Researcher: The target is an RnlA/LsoA toxin RNase DBD domain-containing protein from the Patescibacteria group, possibly just one domain of it: MRYFLDRSWFSQLPKEQQKLLELSIVLYERERQLASQLTDYSFIIFPVAKAYEGFLKQYLLQIELISQTTFEGRRFRIGRSLNPDVRYDQRDQYWLYDDVARLCGEKLAHDLWEAWLSCRNRIFHYFPLHNVTLTLAEVGDKLGLLDVTMDQAFNCQVKNGFAQPATTGQ

The starting design is a 64-residue minibinder: QNMMDRRVELAGKTYTLQELVDAYIREQGLYDAGEDDEEEYAPLAELFNDENEAKFFQFLAEPV

Predicted starting complex, target first:
Amino acid sequence: MRYFLDRSWFSQLPKEQQKLLELSIVLYERERQLASQLTDYSFIIFPVAKAYEGFLKQYLLQIELISQTTFEGRRFRIGRSLNPDVRYDQRDQYWLYDDVARLCGEKLAHDLWEAWLSCRNRIFHYFPLHNVTLTLAEVGDKLGLLDVTMDQAFNCQVKNGFAQPATTGQ
Amino acid sequence: QNMMDRRVELAGKTYTLQELVDAYIREQGLYDAGEDDEEEYAPLAELFNDENEAKFFQFLAEPV
Repeated sequence: MRYFLDRSWFSQLPKEQQKLLELSIVLYERERQLASQLTDYSFIIFPVAKAYEGFLKQYLLQIELISQTTFEGRRFRIGRSLNPDVRYDQRDQYWLYDDVARLCGEKLAHDLWEAWLSCRNRIFHYFPLHNVTLTLAEVGDKLGLLDVTMDQAFNCQVKNGFAQPATTGQ
Repeated sequence: QNMMDRRVELAGKTYTLQELVDAYIREQGLYDAGEDDEEEYAPLAELFNDENEAKFFQFLAEPV
């Protein structure tokens, strides 16, 4: 099974997100075949991490947890919105973890956050310490986590009667 | 190994792929730090605006 590409919802993603996901899979499969023995394979995650950021923002719009104005703006902090560990006194109207948990269950809320943390935040968070590296196997694990997590998100969306993600949803 | 030593042109300058990977990690890390409201880092998107990012991804995808 190819991550993302064999999912029934893949073709419904915005074209830019489809291209970014495809690129990470192409890179992953190429490096598996080459056995190139690089010390760091994190570059394979760069396109899918960008796609996941766009996916999350669109997802929160589609399940009606953010407004169109918030979606179009540049000030909404996606990672913080899903972070279960935000300090109690800093949880405002844009802290959405418990809203996702009430709508879709604790497991999905946690998995959306874990995927953000593992596949977006921690790859870049410790600059300039680029010495934090990923093996090809670790890249594969991250791709799998994103694949399952996005599938679970779509399942919640369908179960609750929300429209599926689409390229026309601006 | 040698793929990261490949030289490419971006924004009128020549880089190795390794230099671009390092720069991308750095710029994304500065962006993420700004989201935490605790930083004095440089503005986002210094080298990697949308156009340059797309070119960088194309360089990664090119046959070795």

Where do they meet?

Modeller: At a largely helical site, where the target presents hydrophobic L20, L23, L27, F43, F46, P47 and F124 alongside charged R30, K50, E53, R77 and R120. The binder mainly uses its first and third helices. All structures and outcomes here are model predictions, and experiments might show something different.

Researcher: Each round builds on the best design so far, the reference. The first mutation is I to Y at position 25, in the first helix.

Modeller: I25 rests against the target's F46, F124 and H130. The mutation is predicted to be severely damaging and is dropped. No reliable pose emerges, but a long phenol ring plausibly crowds a space suited to a compact hydrophobe.

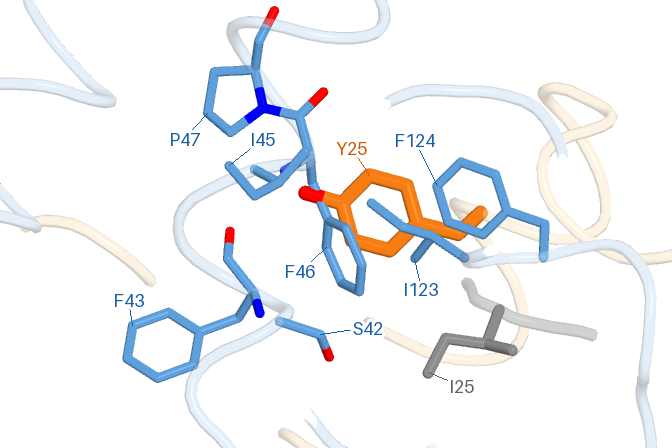
I to Y at position 25, overlaid on the earlier pose near target F46 and F124, with the old side chain gray, the new one orange and target residues blue. Each close-up shows one of several predicted models, with close polar atoms joined by dashes; some don't hold up in repeat predictions, and the text doesn't count them.

Researcher: What about G to K at position 29, D to N at position 32 and E to M at position 35?

Modeller: G29 grazes the target's F124, and D32 forms a salt bridge with its R120. Loop residue E35 makes a backbone hydrogen bond to target R77 but lies near the like-charged target E53. The variant is predicted to bind better and becomes the reference. K29 lies along the target's F124, H125 and Y126 and hydrogen-bonds to its N131, while N32 hydrogen-bonds to its R120. Binder M35 and A33 meet target Y126, though binder Y24 leaves target F124. Less repulsion and more nonpolar contact may help, but this round cannot apportion the credit.

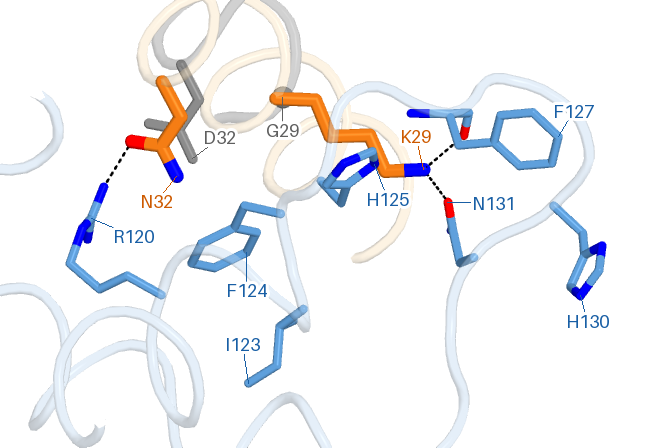
G to K at position 29 and D to N at position 32, with target R120, F124, H125 and N131.

Researcher: Next is Q to E at position 28.

Modeller: Q28 hydrogen-bonds to the target's R120 and leans on its F124. This variant is predicted to bind far worse, so Q stays. E28 gains a salt bridge to R120 but loses F124. Binder I25 and K29 also lose that ring, and K29 leaves target H125. A charge may be harder to shelter beside an aromatic ring than a neutral amide.

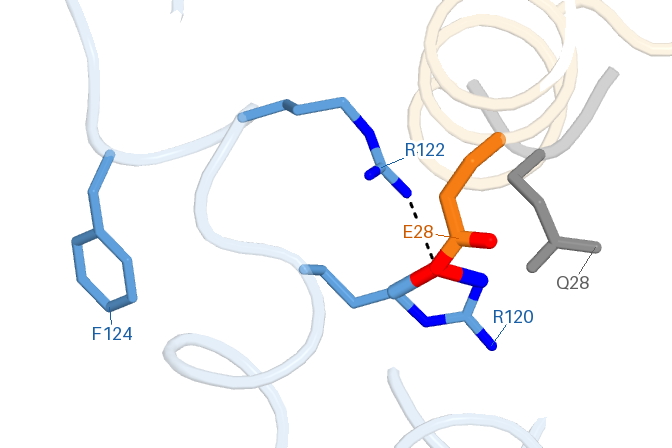
Q to E at position 28, with target R120 and F124.

Researcher: And D to F at position 50, in the third helix?

Modeller: D50 only brushes the target's K50. The swap is predicted to be highly damaging and is discarded. With no trustworthy pose, the cause is uncertain; an acid may simply suit this basic neighbourhood better than a bulky ring.

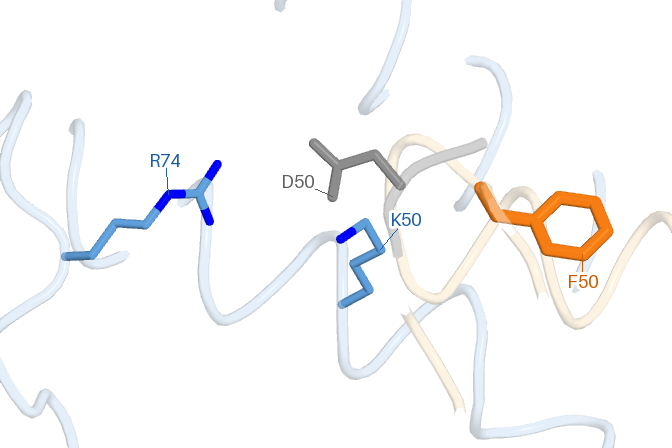
D to F at position 50, overlaid on the earlier pose near target K50 and R74.

Researcher: How does I to N at position 25 fare?

Modeller: In the current reference, I25 touches the target's F46, F124 and N131. The N variant is predicted to bind much worse, again without a dependable pose, and I25 remains. Since both a larger ring and a small amide do poorly, the position probably needs nonpolar character as well as a suitable size.

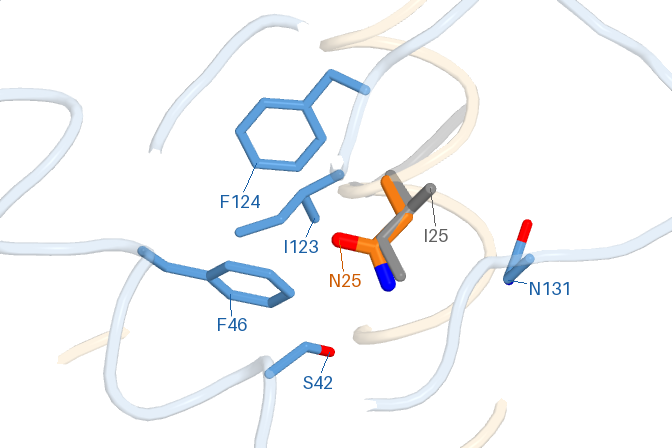
I to N at position 25, overlaid on the earlier pose near target F46, F124 and N131.

Researcher: Then Q to L at position 28?

Modeller: Q28 still links the target's R120 and F124. Replacing it is predicted to be very damaging, so the reference stands. L28 keeps F124 but cannot hydrogen-bond to R120. The pose shifts, and binder A33 and M35 come away from target Y126. E and L each preserve only part of what Q does, suggesting that both roles matter.

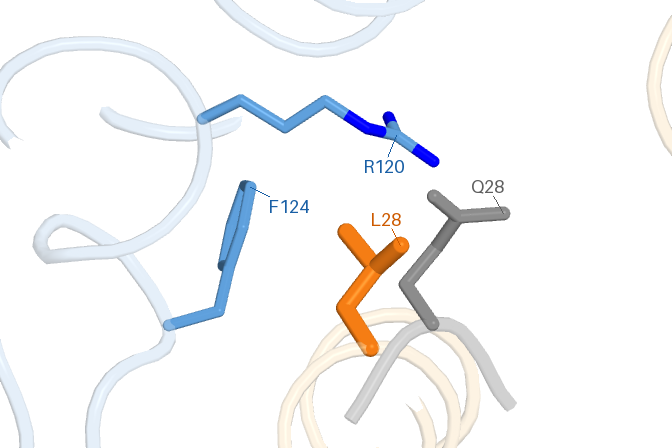
Q to L at position 28, with target R120 and F124.

Researcher: Now M to L at position 4, R to A at position 26 and L to I at position 60.

Modeller: M4 contacts the target's F43, and R26 skims its Y126. L60 sits against target L27 and F43, with a backbone hydrogen bond to target R30. The combination is predicted to bind far worse and is set aside. L4 moves to target L38, I60 keeps L27 and R30 but loses F43, and A26 has no lasting contact. Binder K29 loses target N131, and binder A33 and M35 lose target Y126. Uncovering F43 is a plausible cost, though no mutation is isolated.

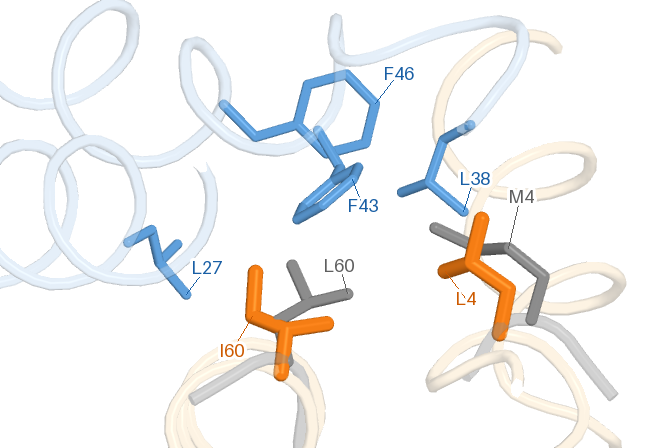
L to I at position 60 and M to L at position 4, with target L27, L38 and F43.

Researcher: What does M to R at position 3 do?

Modeller: M3, in the opening loop, lies against the target's L38 and F43. R is predicted to be tolerated, with no clear gain, so M stays. R3 leaves F43 but touches target L34 and L38, hydrogen-bonds to target S36 and forms a salt bridge with target E31. It also nears the positive target R30, so gains and costs may cancel.

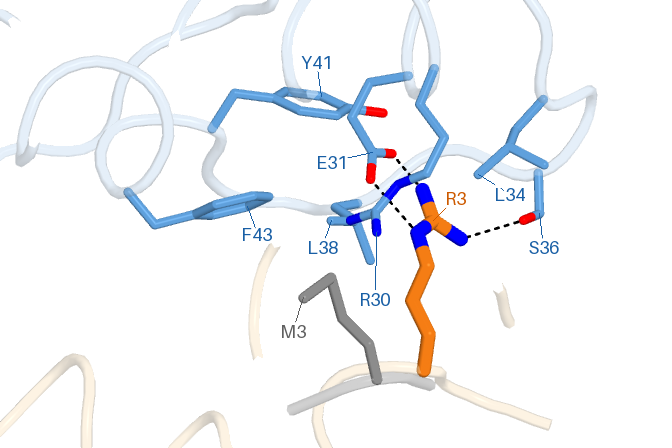
M to R at position 3, with target R30, E31, S36 and L38.

Researcher: And E to W at position 27?

Modeller: E27, in the first helix, has no persistent contact with the target. The mutation is predicted to be advantageous and joins the reference. W27 makes no persistent contact either, although binder Y31 now rests against target E53. The effect may be indirect, as the contacts do not really explain it.

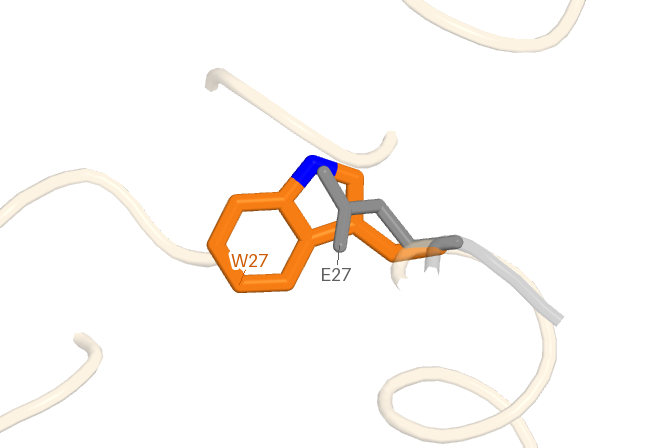
E to W at position 27, with no target residue close enough to be drawn.

Researcher: What about P to A at position 43?

Modeller: P43 sits in the second helix, without any stable target contact. The change is predicted to be tolerated, leaving binding about the same, and is not kept. A43 also stays clear, while binder D36 gains a salt bridge to target R77. Alanine generally suits helices better than proline, but no benefit shows here.

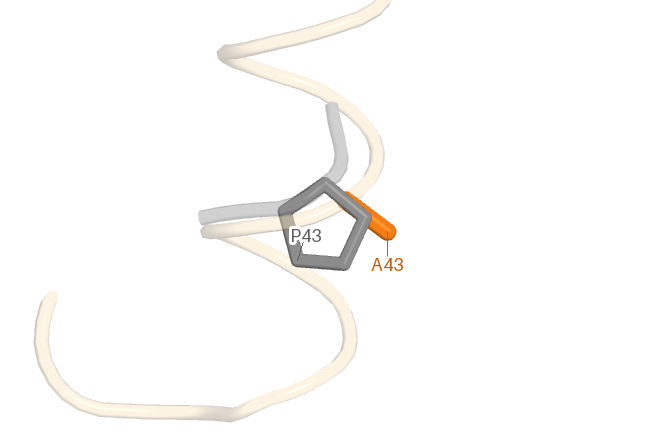
P to A at position 43, with no target residue close enough to be drawn.

Researcher: Next come M to W at position 4, V to W at position 21 and I to K at position 25.

Modeller: On the target, M4 touches F43, V21 touches F46, and I25 reaches F46, F124 and N131. Together the mutations are predicted to be severely damaging, and none is retained. W4 keeps F43 and W21 spreads over target S42, F43 and F46, but K25 holds only F46. Binder M3 loses target L38 and F43, and binder A33 loses target Y126. Earlier results at position 25 make K a suspect, though the large rings may also crowd their neighbours.

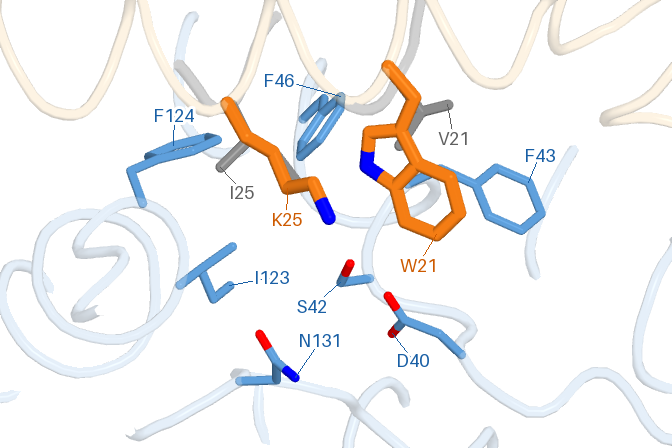
I to K at position 25 and V to W at position 21, with target F43, F46 and F124.

Researcher: And Y to F at position 24, R to V at position 26 and K to R at position 29?

Modeller: In this reference, Y24 contacts the target's F46 and F124, and R26 grazes its Y126. K29 runs along target F124, H125 and Y126 and hydrogen-bonds to target N131. This design is predicted to bind much worse and is dropped. F24 loses F124, V26 makes no steady contact, and R29 keeps only F124 and Y126. A looser hold on that target loop could be responsible, but the mutations cannot be separated.

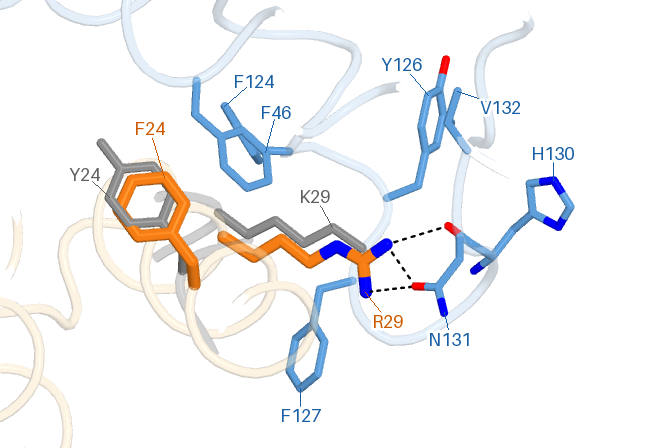
K to R at position 29 and Y to F at position 24, with target F46, F124, Y126 and N131.

Researcher: How about F to L at position 57?

Modeller: F57, in the third helix, nestles among the target's L20, L23, F46 and P47. The variant is predicted to bind worse, so F stays. L57 reaches only P47. It is still hydrophobic, but apparently too small to fill the space.

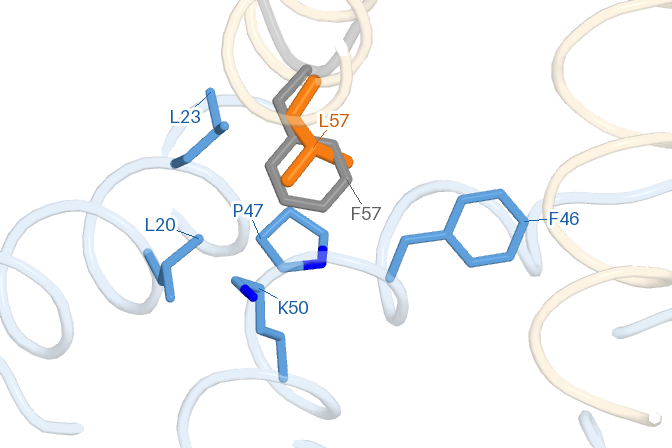
F to L at position 57, with target L20, L23, F46 and P47.

Researcher: Then L to M at position 30, F to L at position 56 and L to F at position 60?

Modeller: L30 brushes the target's Y126, and F56 lies against its F46. L60 contacts target L27 and F43 and bonds through its backbone to target R30. The set is predicted to be highly damaging and is discarded. No credible pose results, so blame is uncertain. All the replacements are hydrophobic, which suggests that shape matters too.

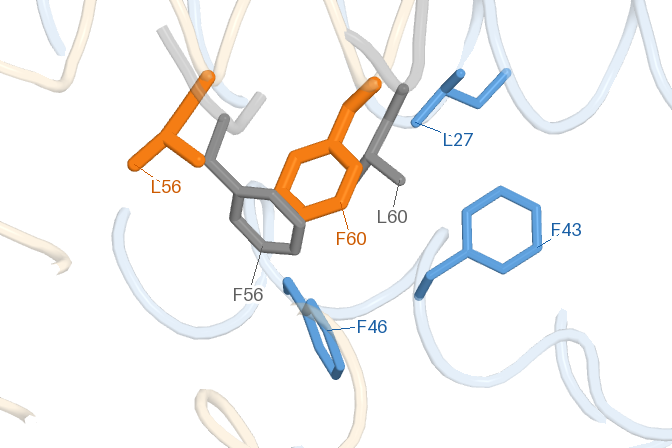
L to F at position 60 and F to L at position 56, overlaid on the earlier pose near target L27, F43 and F46.

Researcher: What about L to F at position 30?

Modeller: L30 has just that glancing contact with the target's Y126. F is predicted to be tolerated, without improvement, and L remains. F30 gets no real hold on Y126 either, and binder A33 loses it. The position seems peripheral enough to accept extra bulk.

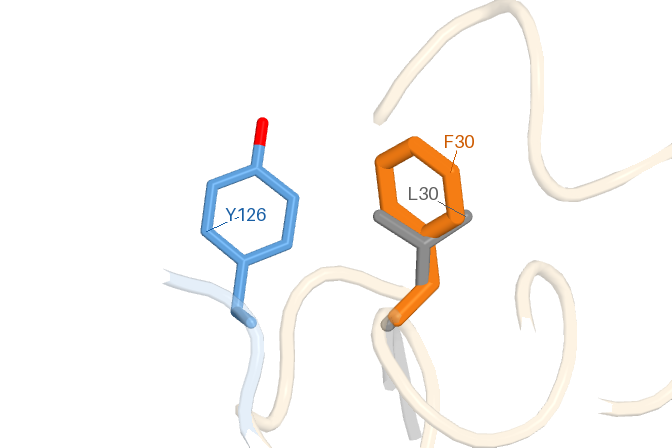
L to F at position 30, with target Y126.

Researcher: And K to G at position 29?

Modeller: K29 contacts the target's F124, H125, Y126 and N131. Restoring the starting glycine is predicted to be advantageous, giving a new reference. G29 only skims F124, H125 and Y126. Binder N32 gains a hydrogen bond to target N121, while binder E62 loses its backbone bond to target R30. Removing the side chain may let the helix settle more comfortably. It also suggests that the gain in round two came from N32, M35 or both.

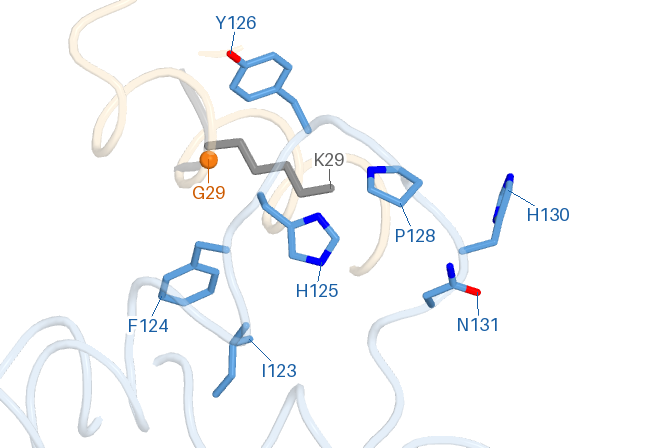
K to G at position 29, with target F124, H125, Y126 and N131.

Researcher: Now V to I at position 21, Y to R at position 31 and N to D at position 32.

Modeller: V21 touches the target's F46, Y31 rests on and hydrogen-bonds to its E53, and N32 hydrogen-bonds to its R120 and N121. The variant is predicted to bind about equally well and is not adopted. I21 adds target F43. R31 forms a salt bridge with target E53 but nears target R120, while D32 does the reverse. Each attraction comes with a repulsion, perhaps cancelling it.

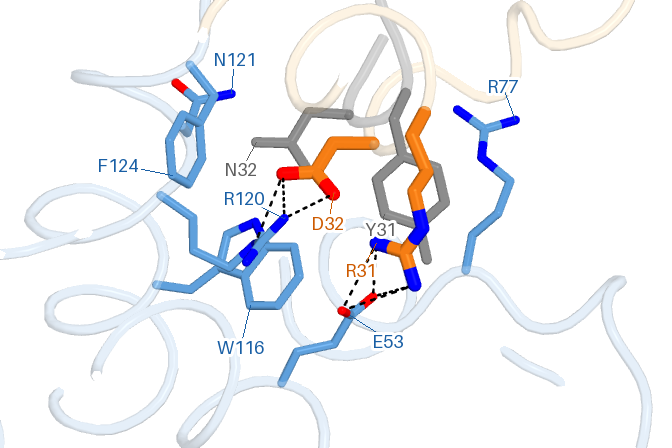
N to D at position 32 and Y to R at position 31, with target E53, R120 and N121.

Researcher: Which design is best overall?

Modeller: The reference from round sixteen, which is predicted to bind far better than the start and has a confidently modelled interface. It carries E to W at position 27, D to N at position 32 and E to M at position 35: QNMMDRRVELAGKTYTLQELVDAYIRWQGLYNAGMDDEEEYAPLAELFNDENEAKFFQFLAEPV

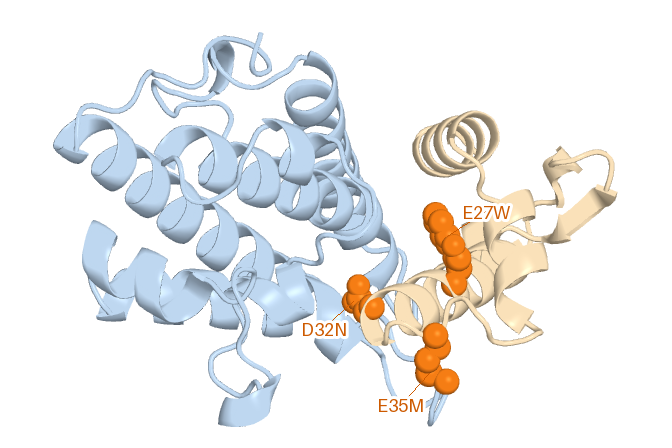
The final complex, with the target pale blue, the binder pale orange and side chains that differ from the start as orange spheres.

Researcher: So what does this target want from a binder?

Modeller: The predictions favor well-fitted hydrophobic side chains around the target's F43, F46 and F124. Binder I25 and F57 have the most direct evidence, supported in the structure by M3, M4, V21, Y24, F56 and L60. Binder Q28 supplies a neutral amide that serves both target R120 and F124.

Nearby, the favored design places N32 by target R120 and N121, Y31 by target E53, and M35 by target Y126, with glycine at position 29. W27 helps for unclear reasons. The binder's own E53 pairs with target K50, and the backbone at positions 60 and 61 holds target R30.

The predictions argue against polar or oversized residues at position 25, E or L at 28, a smaller side chain at 57 and F in place of the acid at 50. Extra contacts or salt bridges alone are no assurance of better predicted binding, especially when a new charge also lands beside a like one.